# Design review: a minibinder for the pEK499-p136 HEPN domain-containing protein

The target is the bacterial pEK499-p136 HEPN domain-containing protein.

Target sequence: MMYEDVIRDFAIRTKRNLAIIEQLHKNGMEAYETTQLVNSCLGLLVFPQQRFIKRIPETPIEQLIQEGWPVPQVTGQFPQVANLNELIRYLRNAIAHFNIQFIGDSENQIRLLRVWNTRGGTKTWEAELSVADLKKISERFS

Starting binder sequence: NEEVREARRDAVARVERAAENYARVFRRWKDPDLARELKRKVRRAKREIRRAKTLDEVFAALSKFSDELMSLLKKLLEHVQARKAQ

This is the structural model for those sequences.
């Protein structure tokens, strides 16, 4: 299994799940409930970590930006991830631990995913990725 | 194999955490049929994970369970939409 296949599958499933989240919201389900359900499905898919980490290249973040990759916006006092391997590893860890929040706009359309890692209850990394960026990721690996 | 044992334990924990989230939502939406279906799928998923001998087998069991949760979520949406159409 190539890491591109896993990234593509994740992006496709996330887009599909966002459509269901929006429909459930329209029918009265609260955002935190739908987020918990979608996170549960996504968290199951990011396994096994060791198998993927060894195969992911260490392409520098600067090169990814030059190539048109969407790069999550790191928040807090942590440096930007250095390369693709680190980015995917951090994203996977956040998703596998259900540390995802879907953020809506003023019209309740989901626009951002916020992801984070913790150690001992303290954040060690936090970043935001747009839904538009997820679409770009899915199309780039298809 | 220590790596596979850790993967099985981690996978079971993730199944349980996901199941708790789904069960809470099904209870809030008063859908006992989906709750019973969830319990059956959780038991099968845990059994498959505990019997897995490779990381690929653990991942396959998790992937299958994820697809089942997605199916349950679609069924919940259908049930919610059916009530609204009445």
């Amino acid at each position: 299994m190539m890491y591109e296949d896993v990234i593509r599958d994740f992006a496709i499933r996330t887009k599909r799940n966002l459509a269901i989240i929006e429909q459930l919201h329209k029918n009265g389900m609260e955002a935190y409930e739908t987020t918990q359900l979608v996170n549960s499905c996504l968290g199951l898919l990011v396994f096994p970590q060791q198998r993927f980490i060894k195969r992911i290249p260490e392409t520098p973040i600067e090169q990814l930006i030059q190539e048109g990759w969407p790069v999550p916006q790191v928040t807090g006092q942590f440096p930007q991830v250095a390369n693709l391997n680190e980015l995917i590893r951090y994203l996977r860890n956040a998703i596998a631990h259900f540390n995802i929040q879907f953020i809506g706009d003023s019209e309740n359309q989901i626009r951002l995913l916020r992801v984070w890692n913790t150690r001992g209850g303290t954040k060690t990394w936090e970043a935001e990725l747009s839904v538009a960026d997820l679409k770009k990721i899915s199309e780039r690996f298809s | 194999n220590e790596e596979v044992r850790e993967a099985r334990r981690d996978a079971v924990a993730r199944v349980e955490r996901a199941a708790e989230n789904y069960a809470r939502v099904f209870r809030r939406w008063k859908d006992p049929d989906l709750a019973r279906e969830l319990k059956r799928k959780v038991r099968r998923a845990k059994r498959e994970i505990r019997r897995a001998k490779t990381l690929d087998e653990v991942f396959a069991a998790l992937s299958k369970f994820s697809d089942e949760l997605m199916s349950l979520l679609k069924k919940l949406l259908e049930h919610v939409q059916a009530r609204k159409a009445q």

All structures and outcomes here are computed predictions, judged at the binding interface, rather than measurements.

## Round 1: Phe65Glu

Phe65, on binder helix 3, rests against target Leu44. Relative to the starting design, Phe65Glu is predicted to give an equivalent binder, and the swap is not kept. Glu65 only grazes that leucine. Since trading a ring for a charge costs so little, this contact probably contributes little.

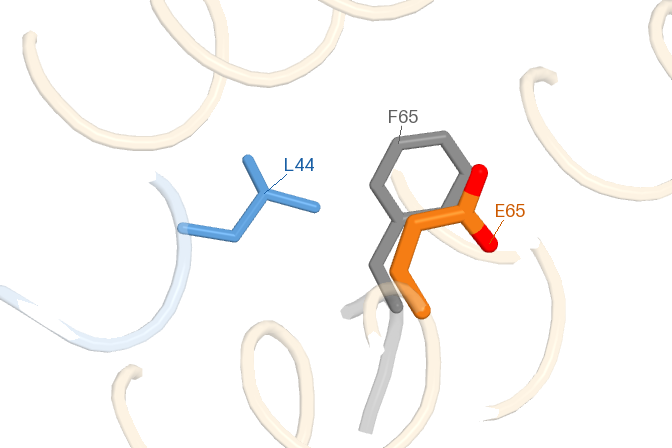
Phe65Glu beside target Leu44, with the old side chain in gray, the new one in orange and target residues in blue. The close-ups each come from a single predicted structure, whose polar contacts are dashed; some don't hold up in repeat predictions, and the text doesn't count them.

## Round 2: Lys74Phe/Leu76Trp

On binder helix 3, Lys74 lies against target Ile20, while Leu76 just brushes target Met29. In terms of predicted binding, the pair is a step backward from the current lead and is dropped. The variant cannot be placed reliably on the target, so its contacts are unknown. Added bulk may spoil the fit, but neither swap can be blamed individually.

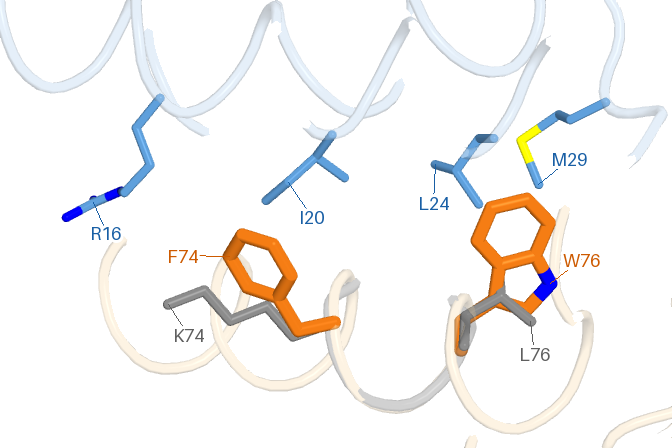
Lys74Phe/Leu76Trp laid onto the earlier design's pose, near target Arg16, Ile20, Leu24 and Met29.

## Round 3: Ser63Phe

Ser63, on binder helix 3, scarcely reaches target Arg13 and Leu45. Ser63Phe is worth a look, because it improves predicted binding, and it becomes the current lead.

Phe63 settles against target Met1 and Leu45, suggesting that the ring covers hydrophobic surface that serine is too short to use. Elsewhere, binder Glu3 gains a salt bridge to target Arg51, and binder Arg24 loses its hydrogen bond to target Gln36.

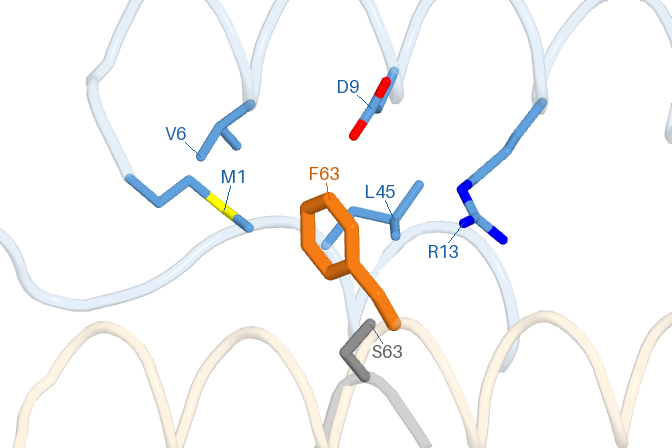
Ser63Phe among target Met1, Val6, Asp9, Arg13 and Leu45.

## Round 4: Asp67Gly/Lys74Phe

Both swaps fall on binder helix 3, where Asp67 forms a salt bridge with target Arg13 and Lys74 contacts target Ile20. Together they are expected to weaken binding severely, so the lead stands.

No trustworthy bound arrangement emerges. Glycine removes the charge and tends to destabilize helices, either of which could matter. Lys74Phe now features in two unfavorable pairs, which makes it suspect, although neither isolates it.

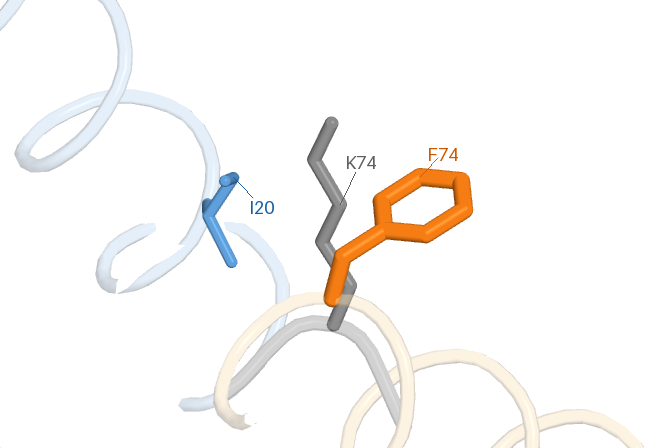
The Lys74Phe swap next to target Ile20.

## Round 5: Leu77Tyr

Leu77, farther along binder helix 3, sits against target Gln23 and Leu24. The prediction marks Leu77Tyr as strongly affinity-reducing, and leucine stays. The variant's position on the target is too uncertain to read contacts from. Plausibly, a long, rigid ring with a polar tip cannot fit where leucine meets the target helix.

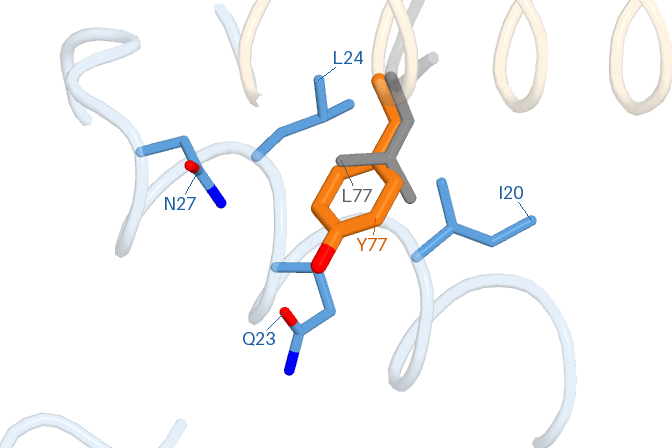
Leu77Tyr superimposed on the earlier design's pose, with target Ile20, Gln23, Leu24 and Asn27.

## Round 6: Asn21Ala/Trp29Phe

On binder helix 1, Asn21 hydrogen-bonds to target Gln36 and Ser40. Binder Trp29 lies on the target loop at Gly28 and Met29 and hydrogen-bonds to target Glu33. If both swaps are made, the binder is predicted to bind better, and both are carried forward.

Ala21 rests on target Gln36, while Phe29 keeps the loop contacts and adds target Leu24 and Asn27. Closer packing may outweigh the lost hydrogen bonds, though the credit cannot be divided between the swaps.

Binder Arg14, Arg24 and Val25 also gain contacts with target Ala96, Glu33 and Met29, respectively. The binder's Glu3 salt bridge disappears, its Phe63 leaves target Leu45, and its Lys84 leaves target Asn27.

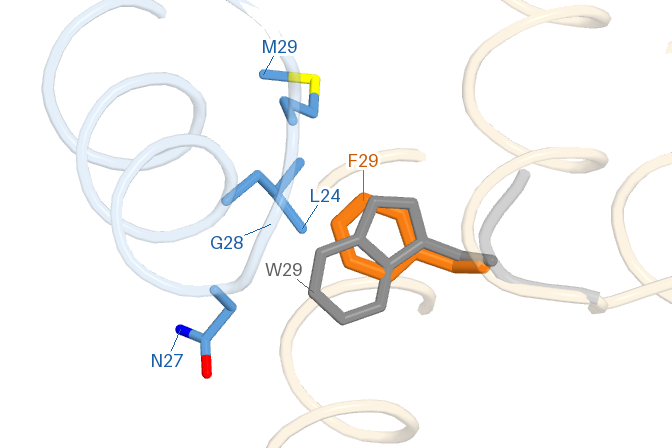
Trp29Phe with target Leu24, Asn27, Gly28 and Met29, the old binder laid onto the new pose.

## Round 7: Leu73Val

Leu73, on binder helix 3, presses against target Leu37. Relative to the current lead, Leu73Val makes a far poorer predicted binder and is discarded.

Val73 meets target Ile20 instead. Among other shifts, binder Phe29 loses target Leu24 and Asn27, and binder Arg24 loses target Glu33. Valine is shorter and less suited to helices, so leucine's reach probably helps seat this whole end of the interface.

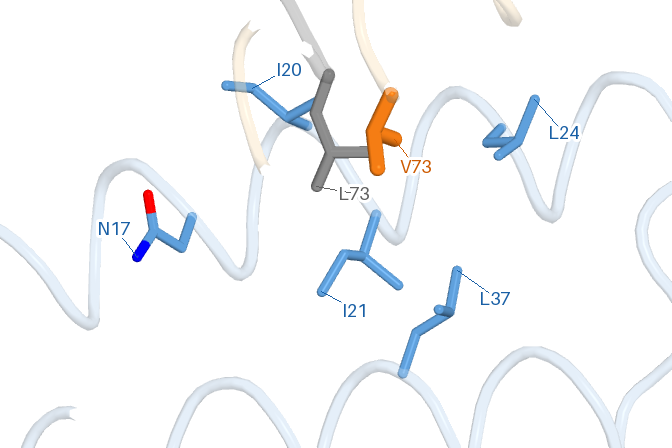
Leu73Val surrounded by target Asn17, Ile20, Ile21, Leu24 and Leu37.

## Round 8: Val15Leu

Val15, on binder helix 1, makes only glancing contact with target Leu44. In terms of computed binding, Val15Leu is neither a gain nor a loss, and the lead is unchanged. Leu15 is just as marginal, so the extra carbon apparently finds no useful surface.

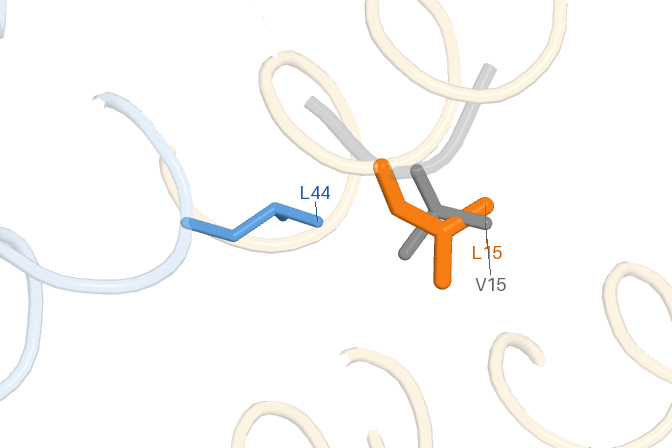
Val15Leu near target Leu44.

## Round 9: Ala7Leu/Arg17Phe

On binder helix 1, Ala7 skims target Phe47 and Arg17 leans on target Phe98. The pair merits a look because it leaves predicted binding about where it is. Neither swap is adopted.

Leu7 now engages target Phe47, and Phe17 touches target Asn39, Ser40 and Phe98. The contacts do not explain why this extra packing brings no benefit.

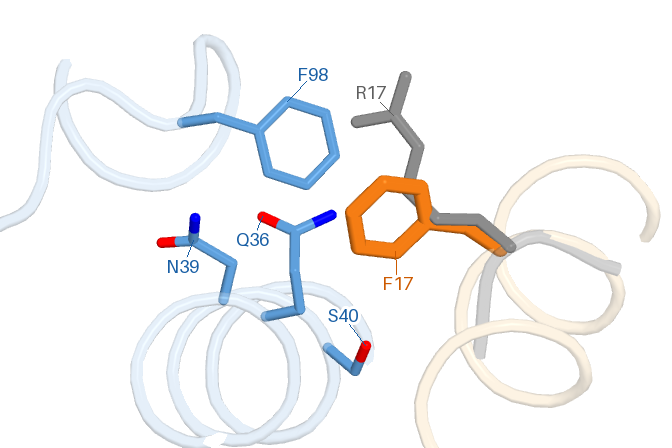
Arg17Phe with target Gln36, Asn39, Ser40 and Phe98.

## Round 10: Phe29Tyr/Thr54Ser

Binder Phe29 nestles among target Leu24, Asn27, Gly28 and Met29, whereas Thr54, in a binder loop, has no consistent target partner. The pair is expected to weaken binding and is set aside.

Of those partners, Tyr29 retains only Met29, and it hydrogen-bonds to the backbone of target Glu30. Contacts also shift along binder helix 1, where Asp10 and Arg14 leave target Phe47. The hydroxyl may draw the ring out of its niche. Ser54 still has no stable contact, but an indirect effect cannot be excluded.

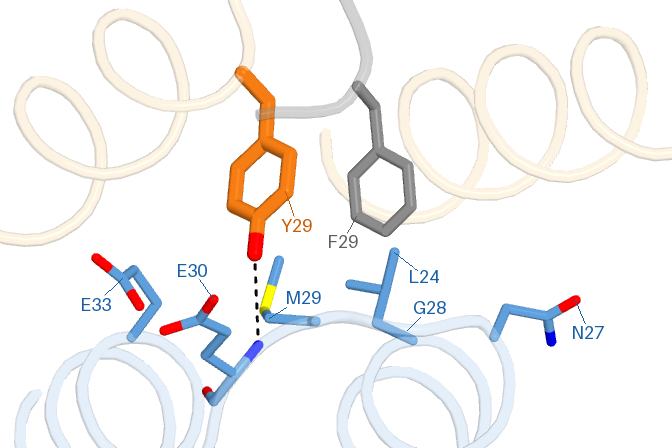
Phe29Tyr beside target Leu24, Asn27, Gly28, Met29, Glu30 and Glu33.

## Round 11: Arg14Leu

Arg14, on binder helix 1, lies against target Phe47 and hydrogen-bonds to the backbone of target Ala96. The computed verdict on Arg14Leu is affinity-enhancing, and the swap joins the lead.

Leu14 gives up the hydrogen bond and fits among target Gly43, Leu44, Phe47 and Phe98, while binder Phe59 picks up target Gln50. The patch around the new leucine is largely nonpolar, so it likely prefers a hydrocarbon side chain to a charge that is costly to bury.

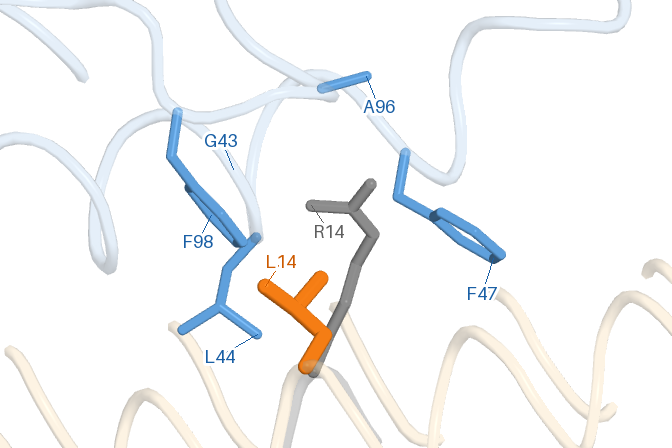
Arg14Leu among target Gly43, Leu44, Phe47, Ala96 and Phe98.

## Round 12: Met70Gln

Met70, on binder helix 3, touches target Arg16 and Asn17. If Met70Gln is made, the binder is predicted to bind about equally well, so the lead stays. Gln70 keeps only the arginine contact. Binder Leu62 gains target Pro48 as binder Lys74 loses target Ile20, and these small changes may cancel out.

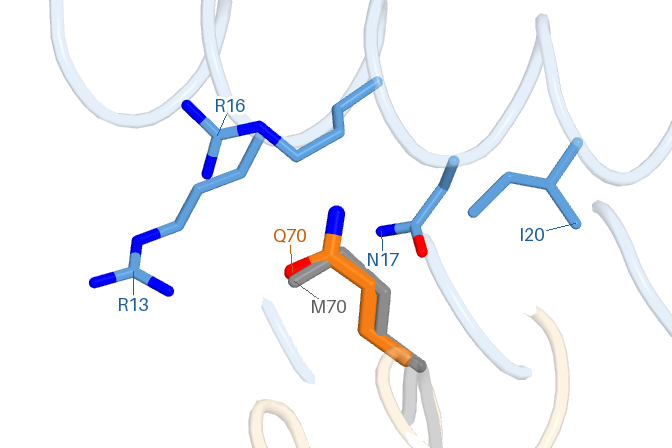
Met70Gln facing target Arg13, Arg16, Asn17 and Ile20.

## Round 13: Ser66Ala/Met70Tyr

On binder helix 3, Ser66 lightly brushes target Leu44 and Leu45, and Met70 contacts target Arg16 and Asn17. Relative to the current lead, the pair makes a better predicted binder, and both swaps are kept.

Tyr70 spans target Arg16, Asn17 and Ile20, while Ala66 only grazes target Leu45. Binder Asp67 adds a salt bridge to target Arg16. Target Leu44 trades binder Leu14 for Ala18, and binder Ala11 loses target Phe47. The broad ring may cover the target helix better, and alanine may steady the binder helix, but neither swap is tested alone.

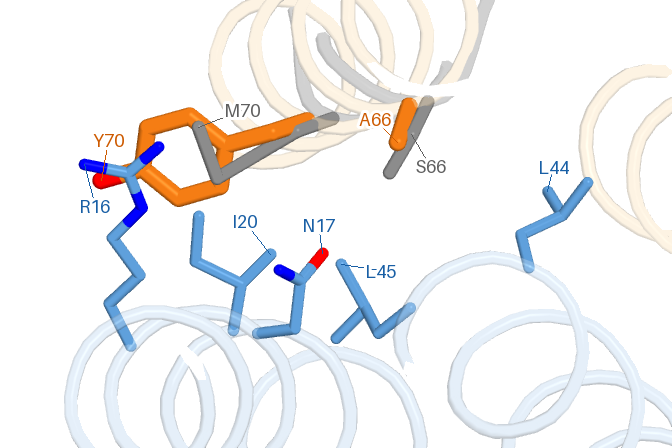
Ser66Ala/Met70Tyr with target Arg16, Asn17, Ile20, Leu44 and Leu45.

## Round 14: Phe59Tyr

Phe59, early in binder helix 3, contacts target Phe47, Pro48, Gln50 and Arg51. For modelled binding, Phe59Tyr is neither an advance nor a setback, and phenylalanine remains. Tyr59 keeps all those partners except Gln50, which suggests that the shared ring does the work.

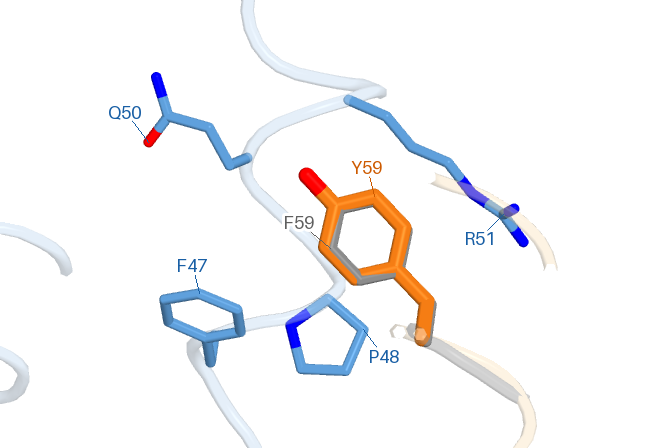
Phe59Tyr against target Phe47, Pro48, Gln50 and Arg51.

## Round 15: Ala18Ser

Ala18, on binder helix 1, sits against target Leu44. Ala18Ser deserves attention because it sharply impairs predicted binding, and it is rejected.

Ser18 exchanges that contact for a hydrogen bond to target Ser40. Binder Tyr70 loses target Asn17, although binder Leu14 and Phe29 regain target Leu44 and Gly28, respectively. Burying a hydroxyl may cost more than the hydrogen bond repays, but the contacts alone do not account for so large a drop.

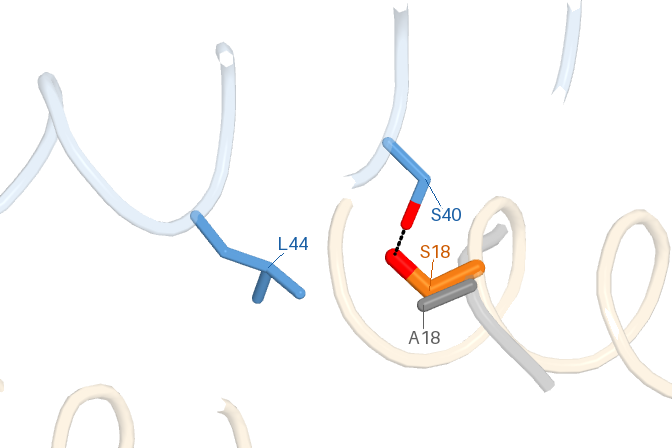
Ala18Ser with target Ser40 and Leu44.

## Round 16: Arg17Lys/Leu76Phe

Arg17, on binder helix 1, rests on target Phe98, and Leu76, on binder helix 3, now rests on target Leu24. The pair is expected to weaken binding greatly and is not carried forward.

Both new residues keep those partners, but binder Leu14, Ala18 and Arg24 lose target Phe98, Leu44 and Glu33, respectively. New links from binder Asp10 to target Gln50 and Arg51, and from binder Ala11 to target Phe47, apparently do not compensate. Either swap, or both, may shift how the binder sits.

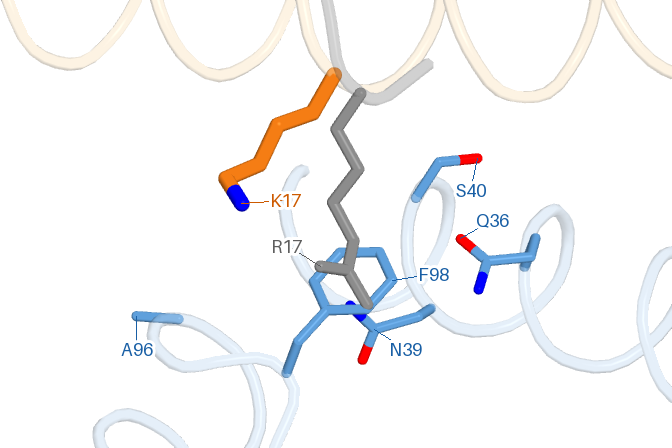
Arg17Lys near target Gln36, Asn39, Ser40, Ala96 and Phe98.

## The final design

The best design overall is the lead from round 13, which carries Arg14Leu/Asn21Ala/Trp29Phe/Ser63Phe/Ser66Ala/Met70Tyr. It is predicted to bind far better than the starting design, and its interface is modelled with confidence.

Final binder sequence: NEEVREARRDAVALVERAAEAYARVFRRFKDPDLARELKRKVRRAKREIRRAKTLDEVFAALFKFADELYSLLKKLLEHVQARKAQ

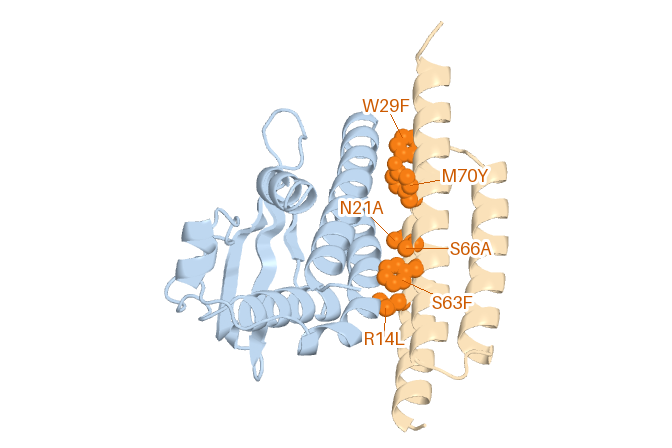
The whole final complex, with the target in pale blue, the binder in pale orange and side chains that differ from the start as orange spheres.

## What this target wants from a binder

The predictions favor well-fitted hydrophobic side chains on binder helices 1 and 3. The clearest gains, each from a single swap, are Leu14, against target Gly43, Phe47 and Phe98, and Phe63, which ends up on target Pro48. Binder position 59 works the same region with either phenylalanine or tyrosine. Binder Phe29, by the target loop, and Tyr70, across target Arg16, Asn17 and Ile20, are also favored, though each arrives with a partner, Ala21 and Ala66 respectively.

Salt bridges flank this packing in the model: binder Arg28 with target Glu30 and Glu33, binder Asp56 with target Arg51, and binder Asp67 with target Arg13 and Arg16. None is tested in isolation.

The predictions strongly favor keeping binder Ala18 small and nonpolar, and retaining leucine at 73 and 77, where valine and tyrosine respectively fare badly. The swaps tried at binder positions 7, 15 and 65 bring no evident benefit. On the weaker evidence of paired swaps, the binder residues to avoid are aromatics at 74 and 76, glycine at 67, tyrosine at 29 and possibly lysine at 17.